# Lecture Notes: Building a Helical Binder on a Mixed Protein Surface

The target is a host attachment protein from Rhodospirillales, possibly one domain of it. Its site poses a mixed chemical problem. Strands and loops offer nonpolar side chains (Trp7, Phe18, Met32, Phe34, Leu59), while charged residues (Glu5, Arg46, Arg53, Asp57) sit among them. A binder must cover the first group without leaving the second poorly matched. The starting design is a 63-residue minibinder that meets this surface mainly with helix 1, helped by helix 2.

No experiment stands behind these notes: structures and binding effects alike are a model's predictions.

Target sequence: MRTSETWICLADGDRAQFYHCESPGYAVEPVMGFGLPQGARTFAGRLAAQLDRAARDSLFNTLVLVGPHAVLMAVEEEMAPGTRARVVGEVERDLCGRSPRELEAHLGMVLRH

Starting design: SRERRRKIFNLWSDYFLSLYKDGLITKKELLEKAEELISRVAKSKKEYKRYFKSFEKKLEEVE

The two are predicted to dock like this:
Amino acid sequence: MRTSETWICLADGDRAQFYHCESPGYAVEPVMGFGLPQGARTFAGRLAAQLDRAARDSLFNTLVLVGPHAVLMAVEEEMAPGTRARVVGEVERDLCGRSPRELEAHLGMVLRH
Amino acid sequence: SRERRRKIFNLWSDYFLSLYKDGLITKKELLEKAEELISRVAKSKKEYKRYFKSFEKKLEEVE
Repeated sequence: MRTSETWICLADGDRAQFYHCESPGYAVEPVMGFGLPQGARTFAGRLAAQLDRAARDSLFNTLVLVGPHAVLMAVEEEMAPGTRARVVGEVERDLCGRSPRELEAHLGMVLRH
Repeated sequence: SRERRRKIFNLWSDYFLSLYKDGLITKKELLEKAEELISRVAKSKKEYKRYFKSFEKKLEEVE
């Protein structure tokens, strides 16, 4: 059975929460969460740098970004091309604080890619 | 795998230390996040001590 590692990044401009989901099964499990300093440029740059490093270290194959449109655009603008190429879904909803089970429900179509 | 968990540890520990170095979080907040991280990646008390020692070394380099 072939497996892949999807990371789900929920970003609201002030914080990010990371979950992972391994195919098959698509169970969502928390990884880490962190708050970021105020300021859209600082937030997007720091988050993109973390995602770039994680991609270089092969910690995920595919990436789903969840958050307000402006936040997602800013983060993607700061990403390296290789990292951006792993984005398989952009969900413009505020899902921060939702349980892993709720995330599975909201993201099912995207996670099944 | 053990190598994957080490990469996750380094990814997030370096991030939290950068926030502390930049004055964006307190030392108390840094240590709380470090404990949470190490607890998630360590599979044994031996690994926990090893990760914590590695984190302390990184912290000394920032201070």

Each mutant is compared with the running best. If it comes out ahead, it becomes the running best; otherwise its substitutions are dropped.

1. The first mutant is I8R + L37E, on helices 1 and 2, and the predicted effect is strongly negative. Ile8 had packed against the target's Leu59 and Leu37 against its Met32. Arg8 now makes only loose contact with His20, Val31 and Leu59, and Glu37 is similarly loose against Val31 and Met32. A likely reason is that charged side chains are poor partners for these nonpolar target residues.

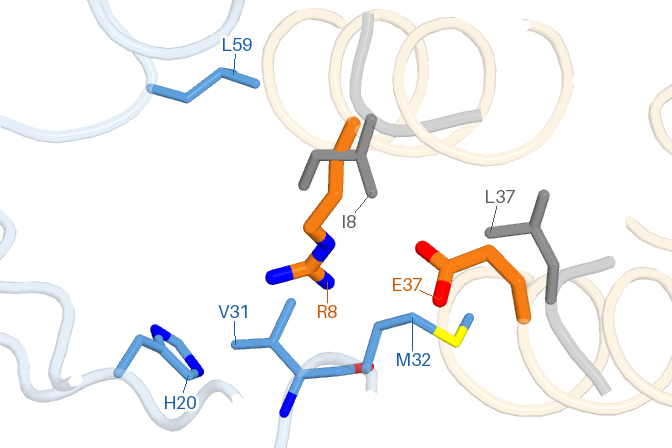
Close-up of I8R and L37E with target residues His20, Val31, Met32 and Leu59; old side chains are gray, new ones orange and the target's blue. Here and below, any dashes link polar atoms that lie close in one sampled model; only those that persist from model to model count as bonds in the text.

2. The next substitution, L19K in helix 1, stands alone and underperforms the running best in silico. Leu19 had packed on the target's Arg46. Lys19 reaches Pro37 instead and holds a positive charge close to Arg46, while the binder's Leu24 loses its own contact with Pro37. Repulsion between like charges probably contributes.

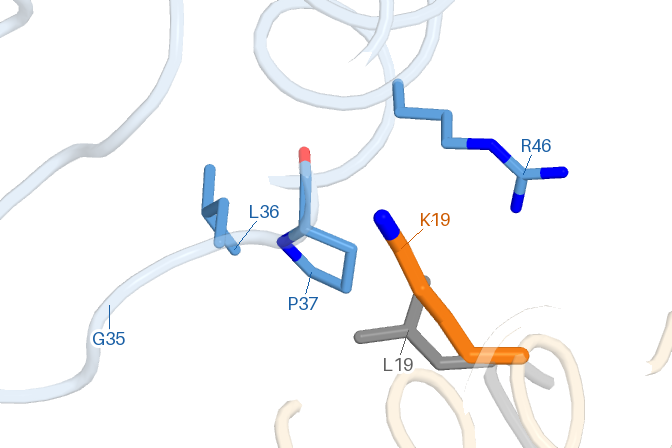
Close-up of L19K with target residues Gly35, Leu36, Pro37 and Arg46.

3. K33N, in helix 2, leaves the prediction about where it was, so the running best stands. The side chain of Lys33 had hydrogen-bonded to the backbone of the target's Gly33. The shorter Asn33 loses that bond and only grazes Met32. The bond therefore seems to add little here.

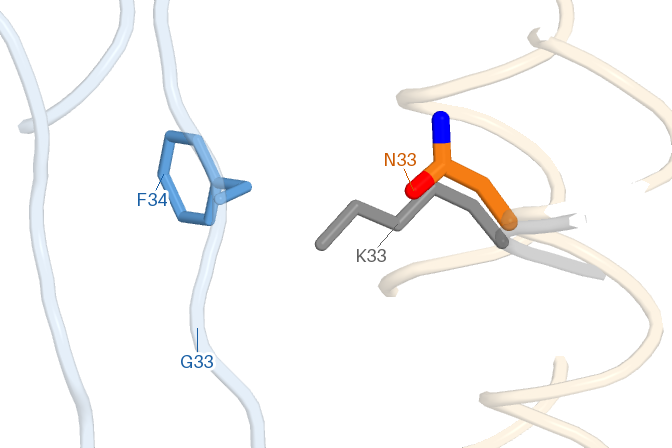
Close-up of K33N with target residues Gly33 and Phe34.

4. R4K + L11M + E36T is expected to hurt binding. Lys4 keeps its packing on the target's Leu59 but loses Arg4's salt bridge with Glu5 and its hydrogen bond to the backbone of Leu59. Met11 keeps every contact of Leu11, and Thr36 has a weaker hold on Met32 than Glu36 had. The losses at position 4 may matter most, but the three substitutions are not separated.

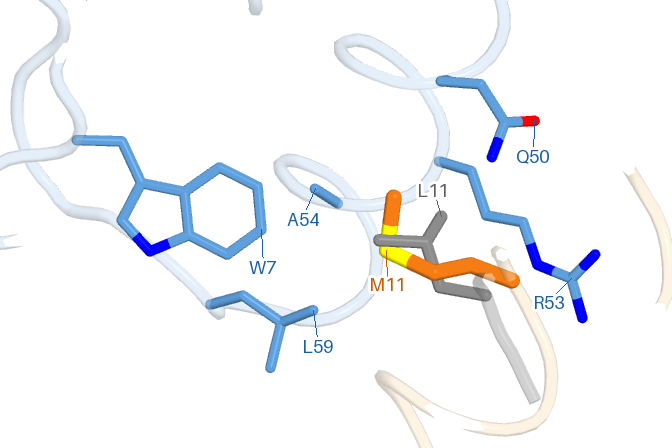
Close-up of L11M with target residues Trp7, Gln50, Arg53, Ala54 and Leu59.

5. With L11M + E36A + R40K, the mutant comes out behind in the prediction. Met11 again reproduces Leu11's contacts with the target's Trp7, Gln50, Arg53 and Ala54. Ala36 gives up Glu36's packing on Met32, while Lys40 gains packing on that same residue. These contacts roughly balance, so they do not explain the loss.

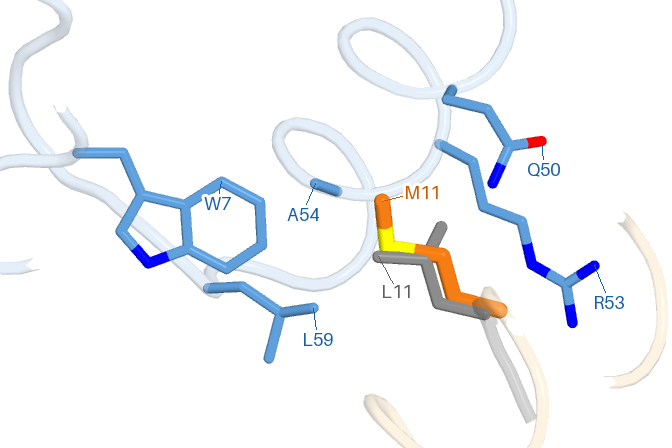
Close-up of L11M, from the mutant with E36A and R40K, with target residues Trp7, Gln50, Arg53, Ala54 and Leu59.

6. I8W + L37F enlarges two nonpolar side chains, and a loss is predicted. Trp8 leaves the target's Leu59 for Trp7 and Val31, and the binder's Arg4 also loses its packing on Leu59. Phe37 still packs on Met32, and the binder's Phe16 gains Phe34. Since nonpolar character is kept, excess size is a plausible cause, though which position suffers is unknown.

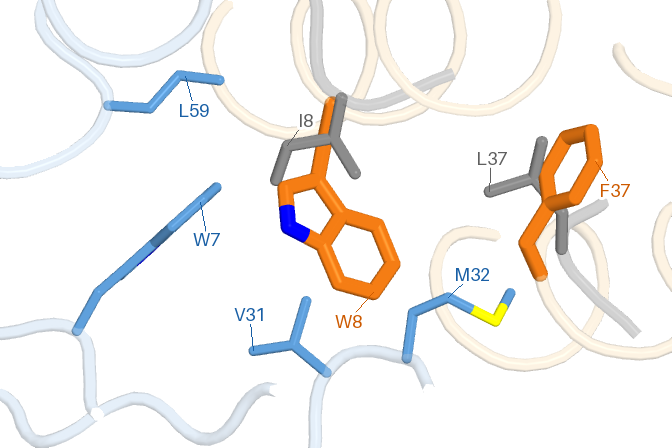
Close-up of I8W and L37F with target residues Trp7, Val31, Met32 and Leu59.

7. K7Q + L37A brings a large predicted loss. Lys7 had packed on the target's Asp57 and Leu59; neutral Gln7 keeps only Leu59. Ala37 still touches Met32, but the neighbouring Glu36 no longer packs there. Ala offers much less nonpolar surface than Leu, which may account for part of the drop; the pair cannot be divided.

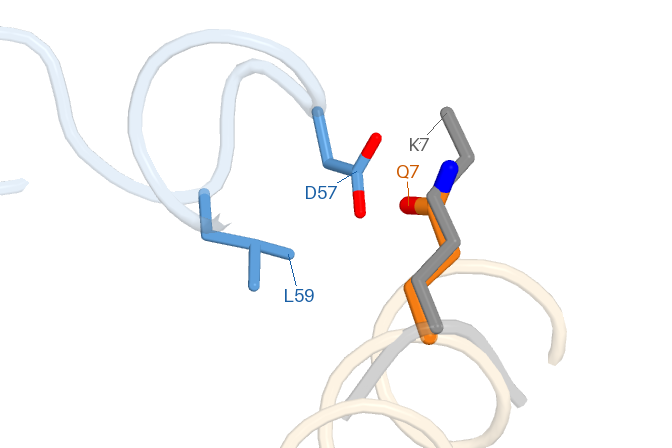
Close-up of K7Q with target residues Asp57 and Leu59.

8. D14E + L37V makes two conservative changes, and the mutant is predicted to be level with the running best, which is kept. Glu14 preserves Asp14's packing on, and salt bridge with, the target's Arg53. Val37 still packs on Met32. Keeping the charge at one position and the nonpolar character at the other probably explains the small effect.

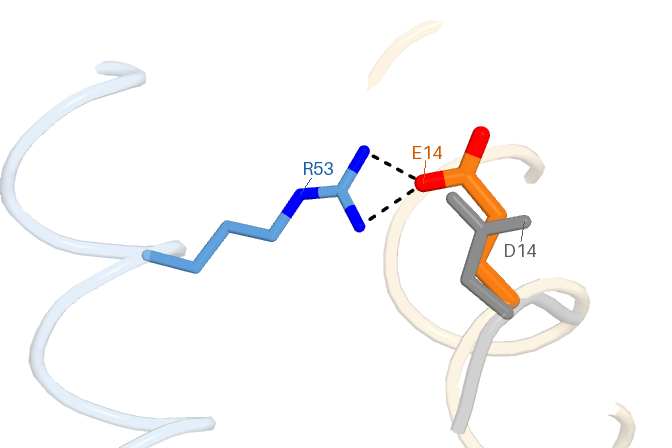
Close-up of D14E with target residue Arg53.

9. N10E + L11W + Y15K, all in helix 1, underperforms in silico. Glu10 loses Asn10's slight contact with the target's Arg53. Trp11 gains Phe18 and Leu59 but drops Arg53 and the hydrogen bond from the binder's backbone to Gln50. Lys15 keeps Phe34 and Gln50 but loses Leu36 and Arg46. Replacing an aromatic ring with a positive charge near Arg46 looks unfavorable, though the other two changes may share the blame.

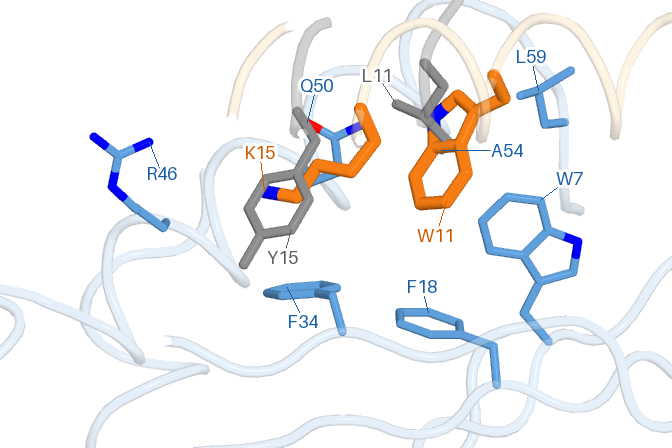
Close-up of L11W and Y15K with target residues Trp7, Phe18, Phe34, Arg46, Gln50, Ala54 and Leu59.

10. W12Y is a single substitution in the middle of helix 1, and it is expected to hurt. Trp12 had packed on the target's Phe18, Met32, Phe34 and Gln50. Tyr12 keeps the first two and gains a side-chain hydrogen bond to the backbone of Met32. That bond apparently does not repay the lost aromatic surface.

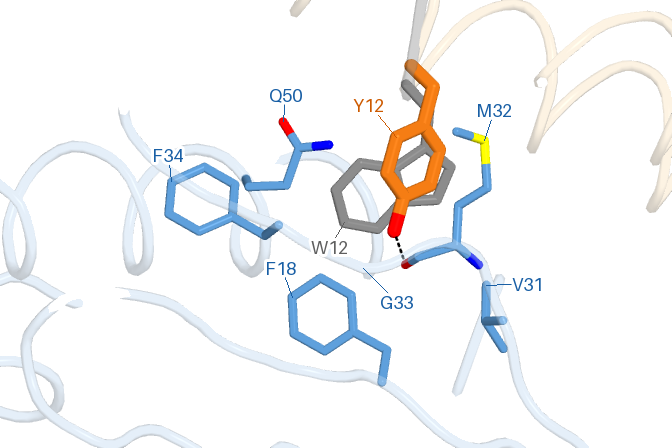
Close-up of W12Y with target residues Phe18, Val31, Met32, Gly33, Phe34 and Gln50.

11. R4Y + D22E + R40Y shows no clear predicted change, and the running best stays. Tyr4 trades Arg4's salt bridge with the target's Glu5 for a hydrogen bond to Trp7, still packing on Leu59. Glu22 maintains the salt bridge with Arg46. Tyr40 gains packing on Val31 and Met32 and a hydrogen bond to the backbone of Pro30. Gains and losses may simply offset each other.

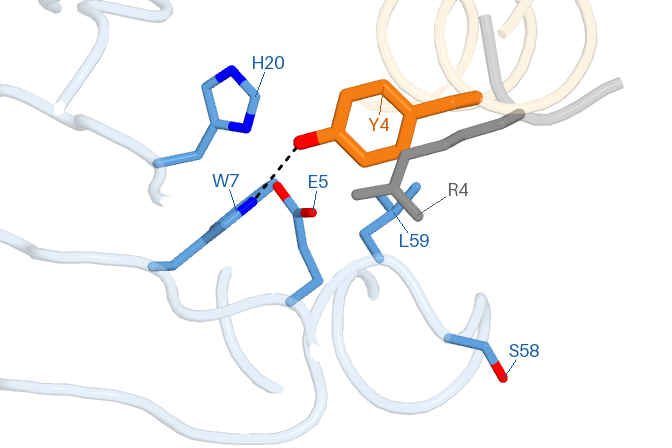
Close-up of R4Y with target residues Glu5, Trp7, His20, Ser58 and Leu59.

12. F16Y, again a lone substitution in helix 1, gives a predicted gain and becomes the running best. Phe16 had packed on the target's Met32, which Tyr16 touches only lightly. Elsewhere, the binder's Trp12 gains Trp7 and a hydrogen bond to the backbone of Gly33, whereas Arg4 loses Glu5 and Leu59. The added hydroxyl may suit a partly polar setting, but Tyr16's own contacts do not explain the gain.

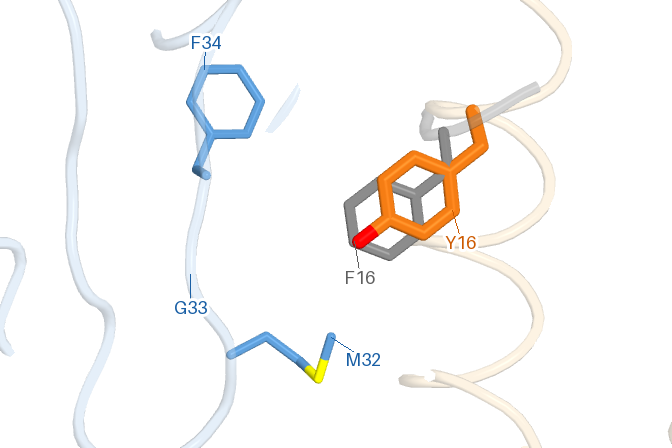
Close-up of F16Y with target residues Met32, Gly33 and Phe34.

13. D14F + L19E, built on the Tyr16 design, comes out behind in the prediction. Phe14 still packs on the target's Arg53 but cannot form Asp14's salt bridge. Glu19 has the opposite charge to Arg46, yet touches it, Gly35 and Leu36 only loosely. Losing a matched charge at position 14 is one plausible cause; the share of each substitution is unresolved.

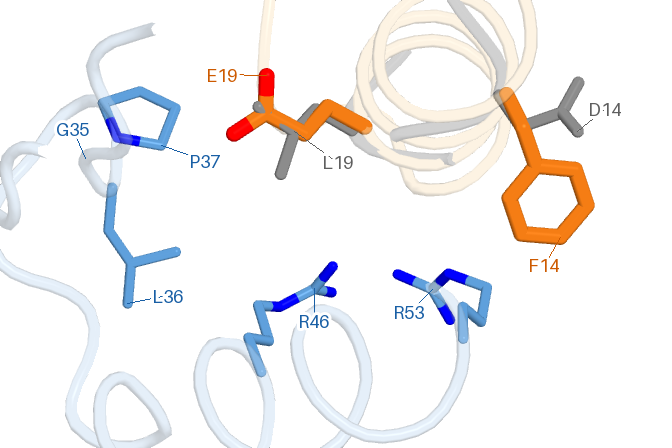
Close-up of D14F and L19E with target residues Gly35, Leu36, Pro37, Arg46 and Arg53.

14. L11M + W12G is predicted to be far weaker than the running best. Met11 picks up the target's Trp7, Phe18 and Met32, while Gly12 is left with a faint contact to Met32. Trp12 had packed on Trp7, Phe18, Val31 and Met32 and bonded to the backbone of Gly33. Removing so large an aromatic side chain is the likeliest reason, although L11M is present too.

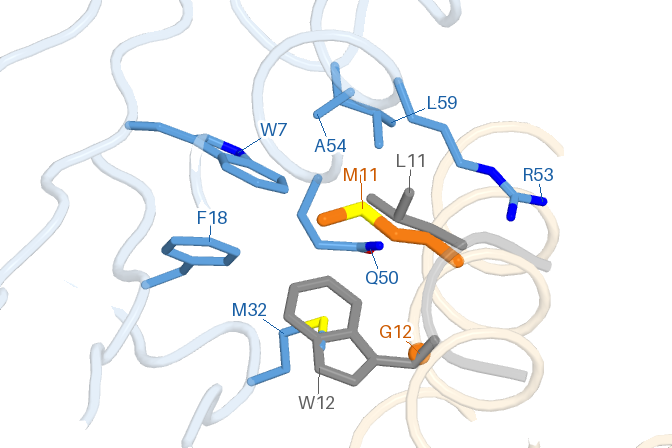
Close-up of L11M and W12G with target residues Trp7, Phe18, Met32, Gln50, Arg53, Ala54 and Leu59.

15. For R4E + L24K, the predicted effect is again strongly negative. Arg4 had packed on the target's His20 in this running best; Glu4 only brushes Leu59. Lys24, in the loop, still packs on Pro37 as Leu24 did. A negative charge in the neighbourhood of the target's Glu5 is a plausible problem, but L24K cannot be cleared.

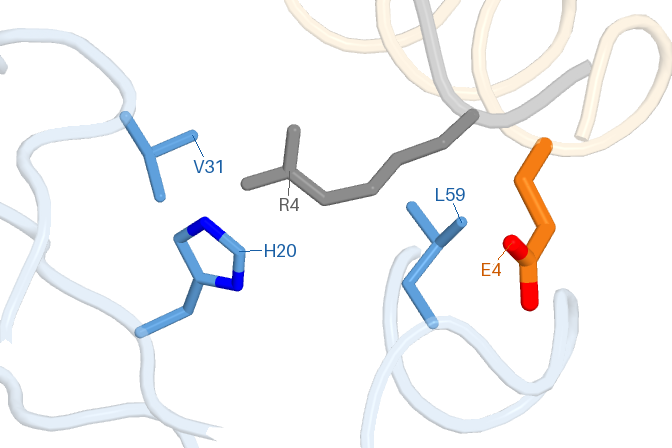
Close-up of R4E with target residues His20, Val31 and Leu59.

16. K7I + D22E + F52L outperforms the running best in silico, and all three substitutions are carried forward. Ile7 packs on the target's Asp57 and Leu59 but loses Lys7's hydrogen bond to the backbone of Asp57. Glu22 keeps the salt bridge with Arg46. Position 52, in helix 3, has no steady target contact before or after. The contacts do not show which substitution helps.

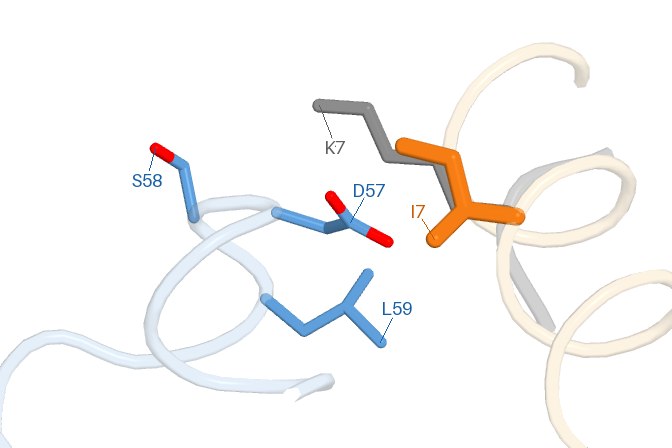
Close-up of K7I with target residues Asp57, Ser58 and Leu59.

17. I7K + Y15F is expected to help, and it replaces the running best. Lys7 returns, packing on the target's Asp57 but not Leu59. Phe15 keeps Phe34 and gains Gln50, giving up Arg46 and Tyr15's hydrogen bond to the backbone of Gly35. The binder's Arg4 regains Glu5. Opposite charges at Lys7 and Asp57 may help, but the credit cannot be split.

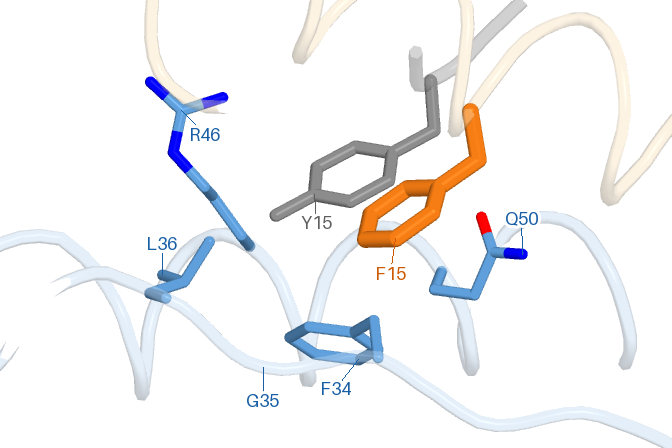
Close-up of Y15F with target residues Phe34, Gly35, Leu36, Arg46 and Gln50.

This last mutant is the overall best, with a large predicted gain over the starting design. It differs from the start by Y15F + F16Y + D22E + F52L; position 7 is Lys once more.

Final design: SRERRRKIFNLWSDFYLSLYKEGLITKKELLEKAEELISRVAKSKKEYKRYLKSFEKKLEEVE

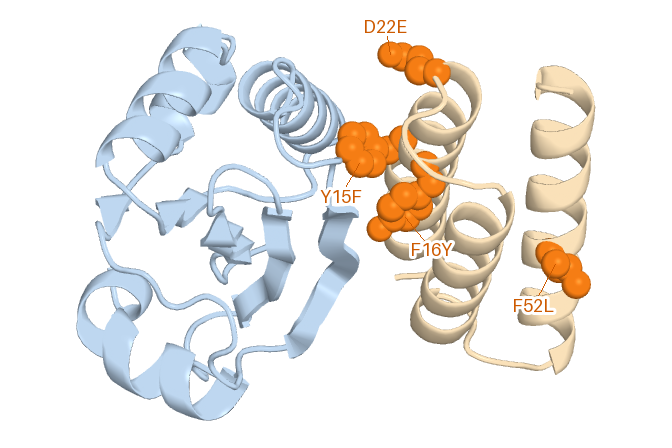
The whole final complex, target pale blue and binder pale orange, with side chains that differ from the start as orange spheres.

What does this target want from a binder? The predictions favor a helix 1 with a nonpolar, aromatic-rich center. Trp12 has the clearest support: Tyr alone is worse there, and Gly appears in a much weaker pair. At position 16, Tyr beats Phe in a direct comparison. Position 15 suits an aromatic ring, with Phe in the final design and Lys only in a losing group. Leu is the safest choice at 11, since Met and Trp occur only in losing groups, never alone.

Around that center, medium-sized nonpolar residues are favored: Ile8 and Leu19 on helix 1, and Leu or Val at 37 on helix 2. Lys19 is worse by itself; the evidence against the other replacements comes from combinations.

At the charged edges, the predictions favor an acid at 14 facing the target's Arg53 and one at 22 facing its Arg46, with Asp and Glu both workable. Arg4 can pair with Glu5, though Tyr is tolerated in one combination. Lys7 suits Asp57, but Ile also appears in a winning group, so that preference is tentative. Lys33 looks dispensable, and positions 24, 36 and 40 remain unresolved.

What to avoid, on these predictions, is charge against the nonpolar patch, positive charge beside Arg46, and the loss of Trp12's bulk.